# Tuning an antibody Fv against FabZ

FabZ is a 3-hydroxyacyl-ACP dehydratase, an enzyme of bacterial fatty acid synthesis. Our target comes from Entomospira, and the sequence may cover just one domain.

Target sequence: MNNIEELIPHRKPFLMVDALTKADKDGCIGERTFHIEEFYFAGHFPEYPVVPGVLLVEALAQCGGAGAREAALVGDDQLFFLAQIESAKFRKQVRPGDTVRYEVTHLRAGGPLLKQSGKVFLGDEVAVEATWTCIAGPKLGS

Starting Fv: VH: EVQLQQSGAELVKPGASVKLSCTASGFTIASHFMHWVKQRPEQGLEWIGRIIRFYGETKYDPKFQGKATITADTSSNTAYLQLSSLTSEDTAVYYCARLRPPAYWGQGTTLTVSS VL: DIVLTQSQKFMSTSVGDRVSVTCKASQNVRFYVAWYQQKPGQSPKALIYSASSRHSGVPDRFTGSGSGTDFTLTISNVQSEDLAEYFCQQYSSVVRTFGGGTKLEIK

Predicted starting complex, target first:
């Protein structure tokens, strides 16, 4: 198990980032391979499995949160919840067996809000692009 | 300000057990990974394990399985390291630490196991 | 376990010099490397995380670099207070491991 689970609270079956490959004050890069055994492929769609687009936005948010945590832009004692998706464009389908790269830019970090933009790459092509905002939840252990 | 205050030096006999403490001020340990590290002069730094109470997760280096038990008490904001079946190999300085930025280390507790 | 090797156990230098402490990992740890300074009689102090990011309050003369398996801590304009032992640490896996340390003496 790599360290991604020490950066974000997400666990199987709802952990959508395998690893970070870069993280700094400006952004982060992550990667993930999707497998046919993942729970949503049975229903989306039974004879045409594709990763739901909304789960790719969730994956970008997970990657962005992990990257912000690694770069010390947000506190370790707070959860962040997705509050708004300002925009999302779905350009290409991601299928079982595909490996994607997440590229996330921190637009605003270091307060109660974490605003980011990002892209999901399949090879050199953009499959998804989005802008979203997370807000800080209750502090853990208070 | 953040501090990790560790319990005082211990002198114990082989075969006994000891429980070391690490009390945090300036933050709540329940929501942070708290680590324990062993240091011997010729062996360097050895990671023992870590705990986070919020997730109920405790992990150990396999070579400390059965030797070390890490716990935490949220009401006293204190992490603990218990070492069992002590031998001379357990003679060391033990640190508690929060390793994520901003990082903090306790002052260390010297344990001497001597007959 | 991921083994970290600091090939130089001991280095001697002078105030104002530039020195580099190396750390080699037995497998790819990406950028998940931290560096610690330990002065005689003191607990470790964090210098670098994420291979190259300075912790708050760490002087600019401390620079981390590298990725994958080869990492370097560079101290430019060495000061007398930099007399310490320096350790690398990987956190690519749940089980952390440390390098054996490099003792820096200042003449």
């Amino acid at each position: 198990m790599n360290n991604i689970e020490e950066l974000i609270p997400h666990r199987k079956p709802f952990l959508m980032v395998d690893a970070l490959t870069k993280a700094d004050k400006d952004g982060c890069i992550g990667e993930r391979t999707f497998h046919i055994e993942e729970f949503y492929f049975a229903g989306h769609f039974p004879e045409y499995p594709v990763v739901p687009g909304v789960l790719l936005v969730e994956a970008l948010a997970q990657c962005g949160g992990a990257g912000a945590r690694e770069a010390a832009l947000v506190g370790d004692d707070q959860l962040f919840f997705l509050a708004q998706i300002e925009s999302a464009k779905f350009r290409k389908q991601v299928r079982p067996g595909d490996t994607v790269r997440y590229e996330v830019t921190h637009l605003r970090a270091g307060g109660p809000l974490l605003k980011q933009s990002g892209k999901v790459f399949l090879g050199d092509e953009v499959a998804v692009e989005a802008t979203w905002t997370c807000i800080a939840g209750p502090k853990l252990g208070s | 300000e953040v501090q990790l205050q560790q319990s005082g030096a211990e002198l114990v006999k082989p075969g006994a057990s000891v429980k070391l403490s690490c009390t945090a001020s300036g933050f709540t340990i329940a929501s942070h990974f708290m680590h324990w590290v062993k240091q011997r002069p010729e062996q360097g730094l050895e990671w023992i394990g870590r705990i986070i109470r919020f997730y109920g997760e405790t992990k150990y280096d396999p070579k400390f399985q059965g030797k070390a038990t890490i716990t935490a008490d949220t009401s006293s904001n204190t992490a603990y390291l218990q070492l069992s079946s002590l031998t001379s190999e357990d003679t060391a300085v033990y640190y508690c630490a929060r390793l994520r930025p901003p990082a903090y280390w306790g002052q260390g507790t010297t344990l001497t196991v001597s007959s | 376990d991921i083994v970290l090797t600091q090939s130089q156990k001991f280095m001697s230098t002078s105030v104002g010099d530039r020195v580099s402490v190396t750390c080699k990992a037995s497998q790819n740890v990406r950028f998940y490397v931290a560096w610690y300074q330990q002065k005689p009689g003191q607990s470790p102090k964090a210098l670098i995380y994420s291979a190259s990011s300075r912790h708050s309050g760490v002087p600019d003369r401390f620079t981390g670099s590298g990725s994958g398996t080869d990492f370097t801590l560079t101290i430019s304009n060495v000061q007398s207070e930099d007399l310490a032992e320096y350790f690398c640490q990987q956190y690519s896996s749940v089980v952390r491991t440390f390098g054996g340390g490099t003792k820096l003496e200042i003449k």

The site takes in the target's N-terminus and first helix, a strand around T21, the helix holding E70, and loops around D77 and L140. Binder residues are labeled HC (heavy chain) or LC (light chain), while unlabeled residues belong to the target. Numbering runs sequentially along each chain, without an antibody numbering scheme.

Every structure and binding effect here comes from computation, not measurement. Each candidate is built on, and compared with, the current lead.

## 1. HC S31G

HC S31G sends predicted binding sharply upward. The serine, in CDR-H1, rests against D77 and L140, whereas glycine only grazes them and D76. HC Y55 gains packing on L140, while HC H32 loses D76 and LC Y49 loses A71. Glycine's small size and flexibility may let the loop settle better, though the contacts alone don't explain so large a gain. This becomes the current lead.

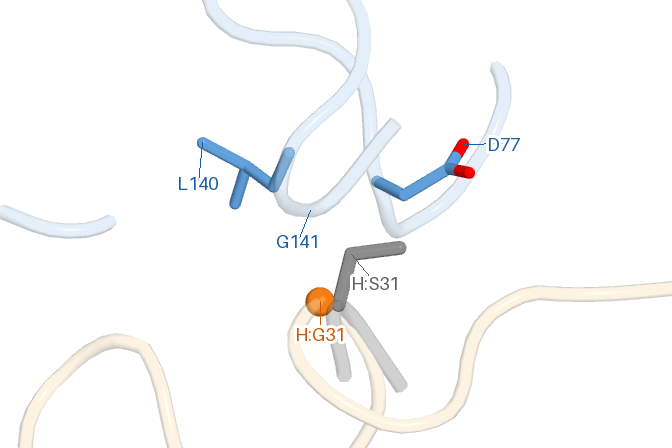
HC S31G beside D77, L140 and G141, with the old side chain gray, the new one orange and target residues blue. These views use one predicted model apiece and draw its polar contacts as dashes; the text follows the consensus of the predictions, so the two can differ.

## 2. LC Y32P

With LC Y32P, predicted binding improves. The CDR-L1 tyrosine packs against N3 and hydrogen-bonds to the L20 backbone, while proline makes no lasting contact. Elsewhere, HC R50 gains a hydrogen bond to N3, and HC E57 approaches the like-charged E5. Proline restricts the backbone, so it may help by holding the loop in a useful shape. The change carries forward.

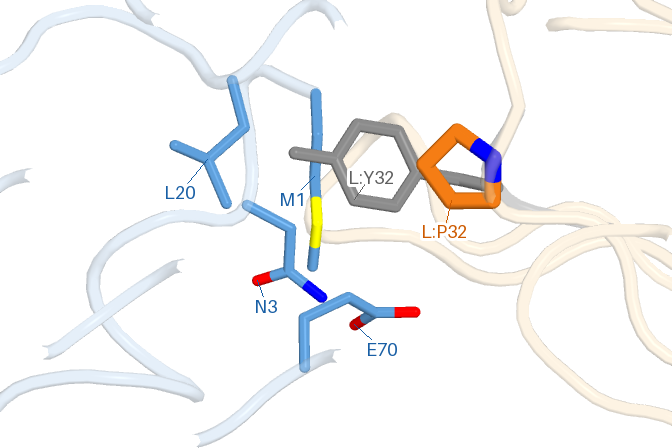
LC Y32P with target M1, N3, L20 and E70.

## 3. HC E57D/P101F

Provided HC E57D/P101F is present, the binder's hold is expected to loosen greatly. In CDR-H2, the shorter acid keeps the salt bridge to R11 and stays near E5. In CDR-H3, phenylalanine sits on A72 as proline does. The losses lie elsewhere: HC R50's hydrogen bond to N3 and HC R100's packing on L7. Replacing proline might reshape CDR-H3, but either change could be responsible, and neither is kept.

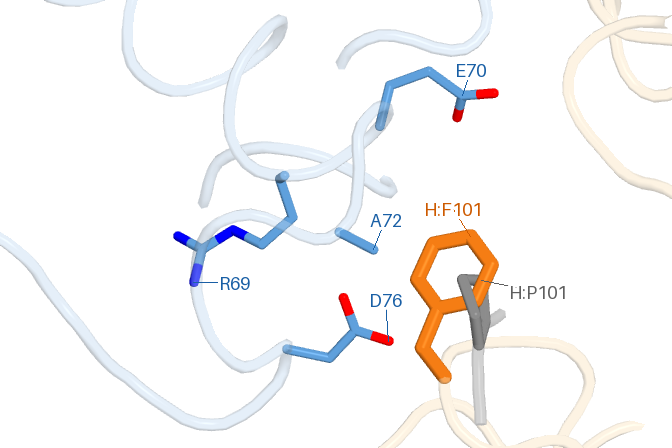
HC P101F with target R69, E70, A72 and D76.

## 4. HC R100L and LC R30W

Modeling suggests that HC R100L with LC R30W greatly weakens binding. In the current lead, HC R100 in CDR-H3 forms salt bridges with E70 and D76, hydrogen-bonds to the R69 backbone and packs against L7. LC R30 in CDR-L1 lies on T21 and pairs with E31. The candidate has no reliable placement on the target, plausibly because neutral, greasy side chains cannot replace those charge pairs. Both arginines stay.

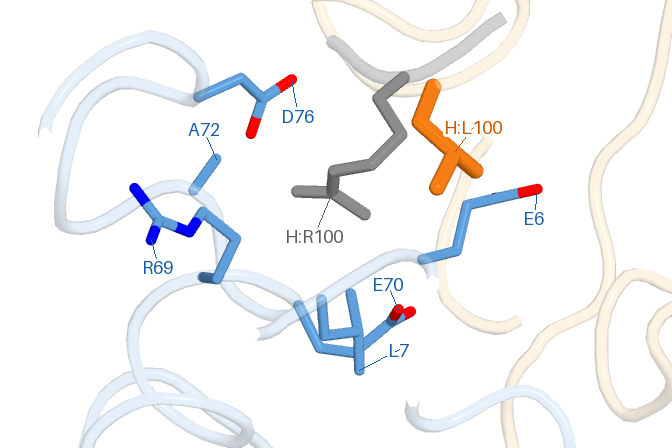
HC R100L laid onto the earlier pose, near E6, L7, R69, E70 and D76.

## 5. LC S92F

For LC S92F, predicted binding is essentially flat. The CDR-L3 serine meets N3 through a backbone-to-backbone hydrogen bond. Phenylalanine preserves it, adds a similar bond to N2, and packs against M1 and N2. Chain ends are often mobile, which may be why covering this one brings no clear benefit. The current lead stands.

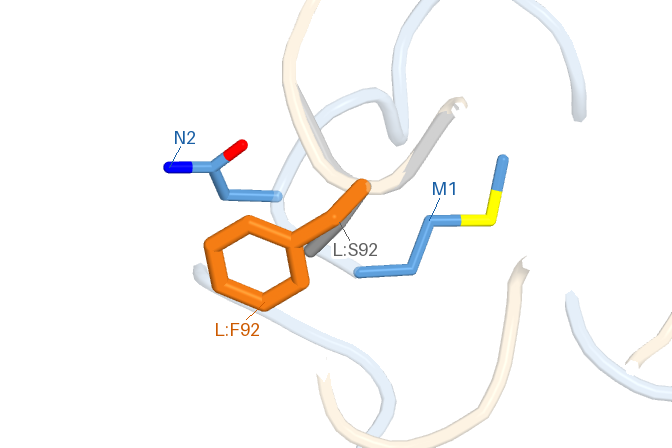
LC S92F beside target M1 and N2.

## 6. LC P32E/Y91K

With LC P32E/Y91K, binding would probably be compromised. LC Y91, in CDR-L3, both packs against E70 and hydrogen-bonds to it. Lysine substitutes a salt bridge, and its backbone bonds to N3. Glutamate at LC 32 merely brushes L20. The new charge pair may not repay the loss of the aromatic ring, the rigid proline, or both. The pair is dropped.

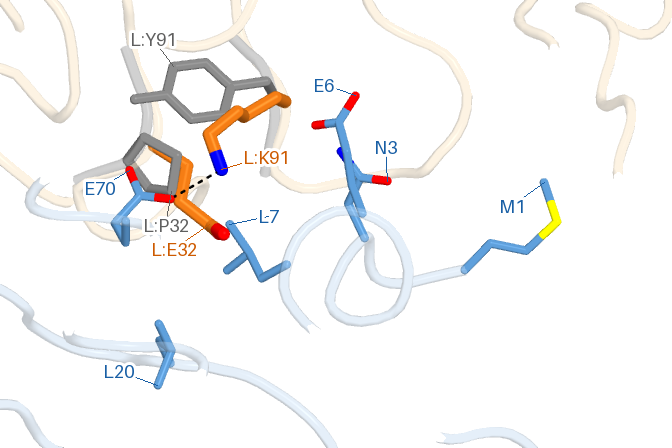
LC Y91K and LC P32E with M1, N3, E6, L7, L20 and E70.

## 7. HC K59G and LC Y91M

Once HC K59G and LC Y91M are in, the predicted grip loosens dramatically. HC K59, in CDR-H2, only skims E5, while LC Y91 supplies its ring and hydroxyl to E70. The candidate's position is too uncertain to read new contacts. Methionine cannot reproduce the hydroxyl's hydrogen bond, and glycine may destabilize its own loop, so the cause stays unresolved. Neither is kept.

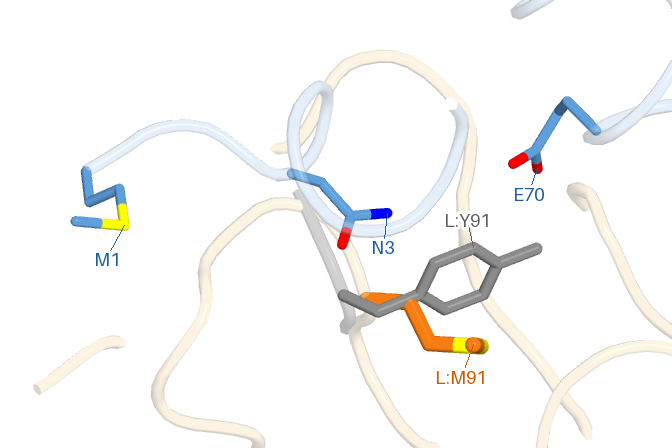
LC Y91M with target M1, N3 and E70.

## 8. HC F33W and LC S92N

The modeled complex suggests that HC F33W with LC S92N tightens binding. In CDR-H1, tryptophan keeps phenylalanine's packing on E6 and adds a hydrogen bond to its backbone, which the indole NH makes possible. Asparagine retains serine's backbone link to N3, packs on M1, and adds hydrogen bonds to the M1 and N2 backbone. LC F31 also reaches M1, and HC E57 no longer sits close to E5.

Both new side chains can satisfy exposed backbone groups, a plausible source of the gain, though their shares are unknown. Both join the current lead.

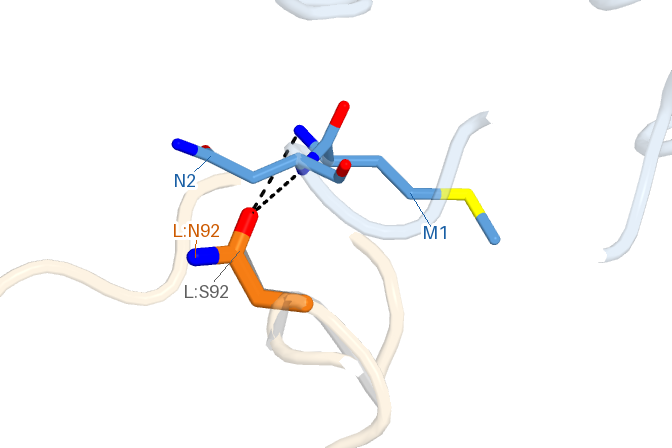
LC S92N beside target M1 and N2.

## 9. HC R100L

HC R100L alone takes predicted binding steeply downward. The arginine now packs on E6 as well as L7, R69 and D76, with its charge shared between E70 and D76. With leucine, no dependable complex emerges. This change is therefore damaging even without LC R30W, probably because leucine offers the acids neither charge nor hydrogen bonds. It is discarded.

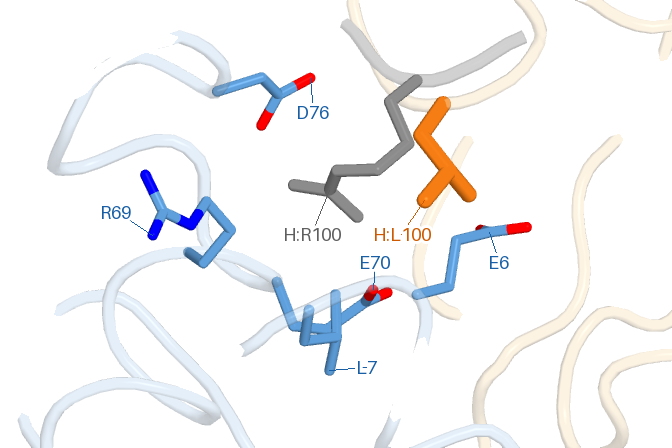
HC R100L laid onto the earlier pose, among E6, L7, R69, E70 and D76.

## 10. HC F54S and LC R96S

If HC F54S and LC R96S were made, binding would probably suffer badly. In CDR-H2, phenylalanine's hydrophobic contact with L140 gives way to a serine hydrogen-bonded to D77. In CDR-L3, the salt bridge to E6 disappears with nothing in its place. LC F31, LC P32 and LC Y91 lose M1, although LC V94 picks it up and LC R30 reaches A19. The new contacts seem poor compensation, and the current lead stays.

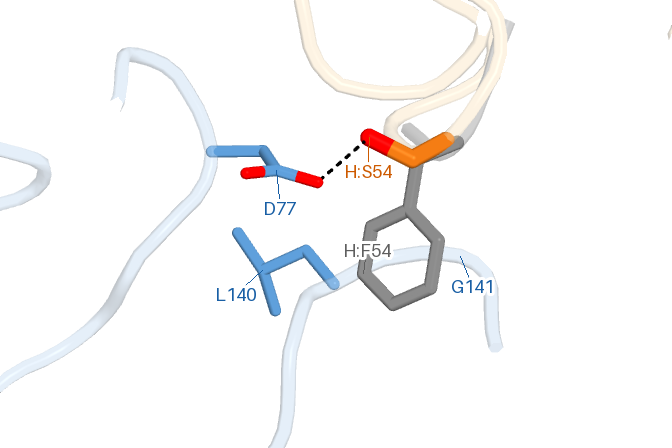
HC F54S near D77, L140 and G141, with the old binder laid onto the new pose.

## 11. HC R100D

With HC R100D in place, the hold is predicted to become far weaker, and the binder finds no convincing position. Aspartate is much shorter than arginine and oppositely charged. In the old pose, it would likely face repulsion from E70 and D76 where arginine makes salt bridges. Arginine stays.

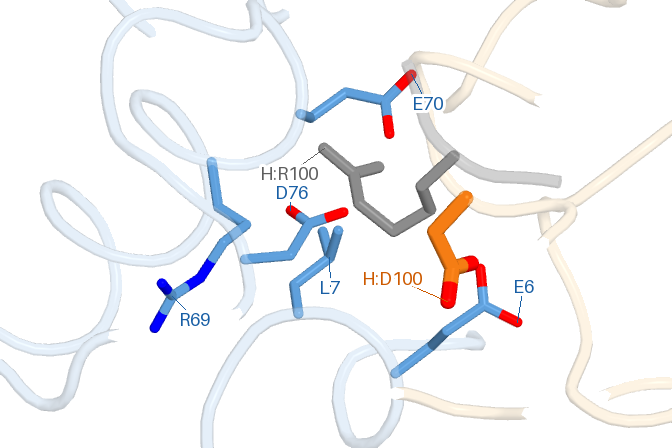
HC R100D laid onto the earlier pose, among E6, L7, R69, E70 and D76.

## 12. HC R100E

The model suggests that HC R100E also loosens binding greatly. The binder adopts a different pose, with glutamate against the target's T33 instead of arginine's partners around E70. Extra length over aspartate offers no rescue, consistent with this patch needing positive charge. The change is dropped.

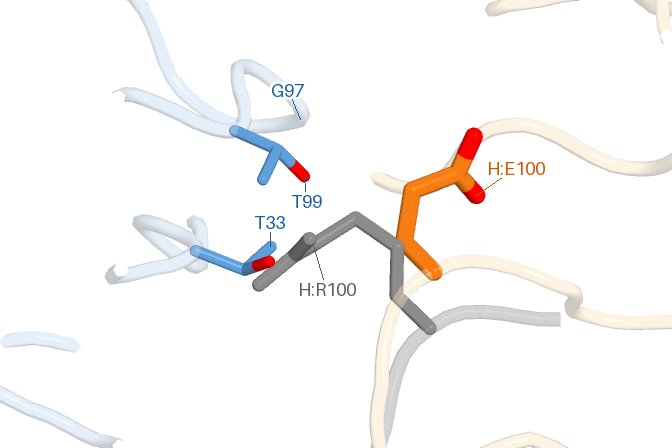
HC R100E near target T33, G97 and T99, with the old binder laid onto the new pose.

## 13. LC P32A

For LC P32A, predicted binding falls a long way. Proline by now packs against M1, while the alanine candidate yields no trustworthy pose. If removing tyrosine's bulk were all that mattered in candidate 2, alanine should serve well. The result points instead to proline's ring, through loop shape or M1 packing. Proline is retained.

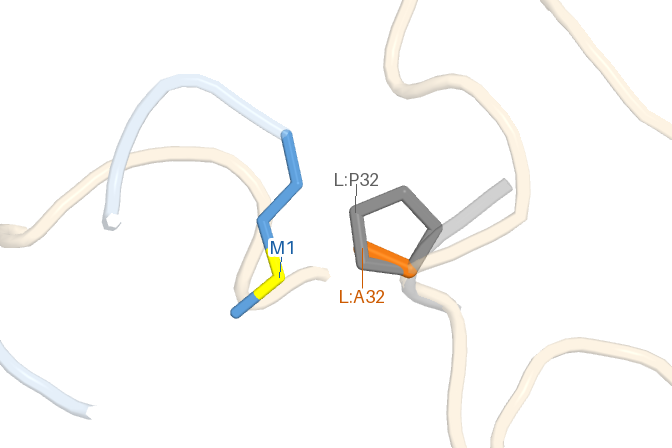
LC P32A laid onto the earlier pose, beside target M1.

## 14. HC H32D/F54M

With HC H32D/F54M, binding would likely be much poorer. The CDR-H1 histidine lies against D77, whereas aspartate puts a negative charge near D76. Methionine keeps phenylalanine's contact with L140. HC R98 gains a salt bridge to D76, and LC Y91 loses its backbone bond to N3. Repulsion from the acidic loop is a reasonable suspect, but methionine may also fit less well. Neither carries forward.

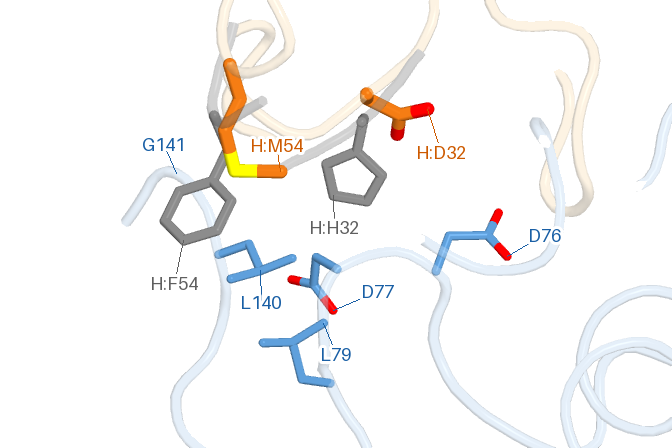
HC F54M and HC H32D with D76, D77, L79, L140 and G141.

## 15. HC R100Q and LC Y49F

Given HC R100Q and LC Y49F, the grip is expected to slacken severely, and the pose is unresolved. Glutamine can hydrogen-bond but cannot form arginine's salt bridges to E70 and D76. LC Y49, a framework residue against A72, loses only its hydroxyl. The other HC 100 results make the missing charge the likelier cause, without clearing LC Y49F. Both are dropped.

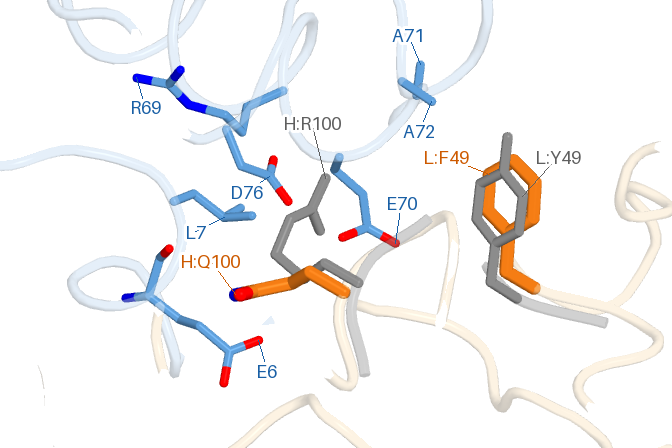
HC R100Q and LC Y49F laid onto the earlier pose, near R69, E70, A71, A72 and D76.

## 16. HC H32Y and LC F31I

Modeling suggests that HC H32Y with LC F31I leaves binding much weaker. Tyrosine extends histidine's packing from D77 to D76 and hydrogen-bonds to D77. In CDR-L1, however, phenylalanine spans M1, L20 through A23, and E70, while isoleucine reaches only K22 and A23. HC R100 also loses its packing on E6. The smaller footprint may outweigh tyrosine's additions, though the changes aren't separated. The current lead holds.

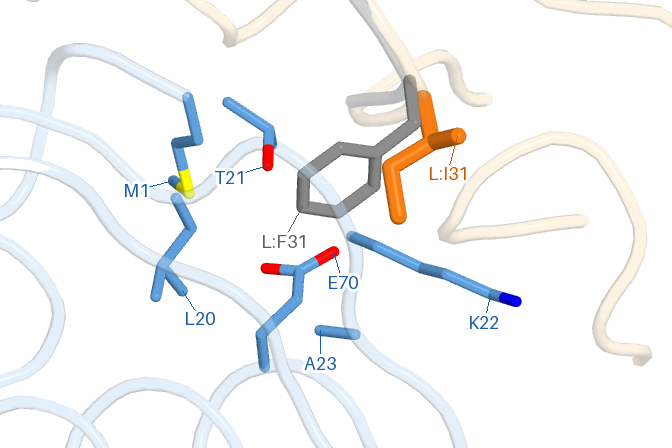
LC F31I with target M1, L20, T21, K22, A23 and E70.

## What this target wants

The best design is candidate 8, carrying HC S31G/F33W and LC Y32P/S92N. Its modeled interface is confident, and its predicted binding is far better than the starting Fv's.

Final Fv: VH: EVQLQQSGAELVKPGASVKLSCTASGFTIAGHWMHWVKQRPEQGLEWIGRIIRFYGETKYDPKFQGKATITADTSSNTAYLQLSSLTSEDTAVYYCARLRPPAYWGQGTTLTVSS VL: DIVLTQSQKFMSTSVGDRVSVTCKASQNVRFPVAWYQQKPGQSPKALIYSASSRHSGVPDRFTGSGSGTDFTLTISNVQSEDLAEYFCQQYNSVVRTFGGGTKLEIK

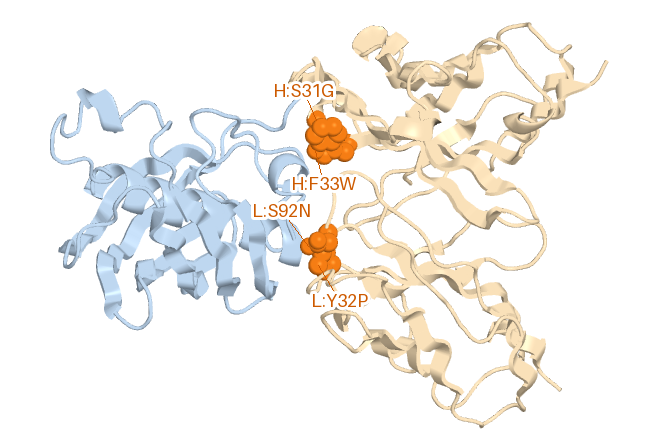
The whole final complex, with the target pale blue, the binder pale orange and side chains that differ from the start as orange spheres.

The predictions favor positive charge facing this site's acids. Arginine at HC 100, reaching E70 and D76, has the strongest support. HC R50 and LC R96 pair with E6, and LC R30 with E31, though none was changed alone.

They also favor glycine at HC 31 and proline at LC 32, apparently for loop shape. Tryptophan at HC 33 and asparagine at LC 92 are favored as a pair, bonding to the target's N-terminal backbone. Paired changes tentatively support keeping aromatics at LC 31 against the L20 strand, LC 91 against E70, and HC 54 against L140.

The models argue against neutral or acidic residues at HC 100, replacing the LC 32 proline, and probably adding an acid near D76. Extra contacts alone are a poor guide, since several candidates gain them without any rise in predicted binding.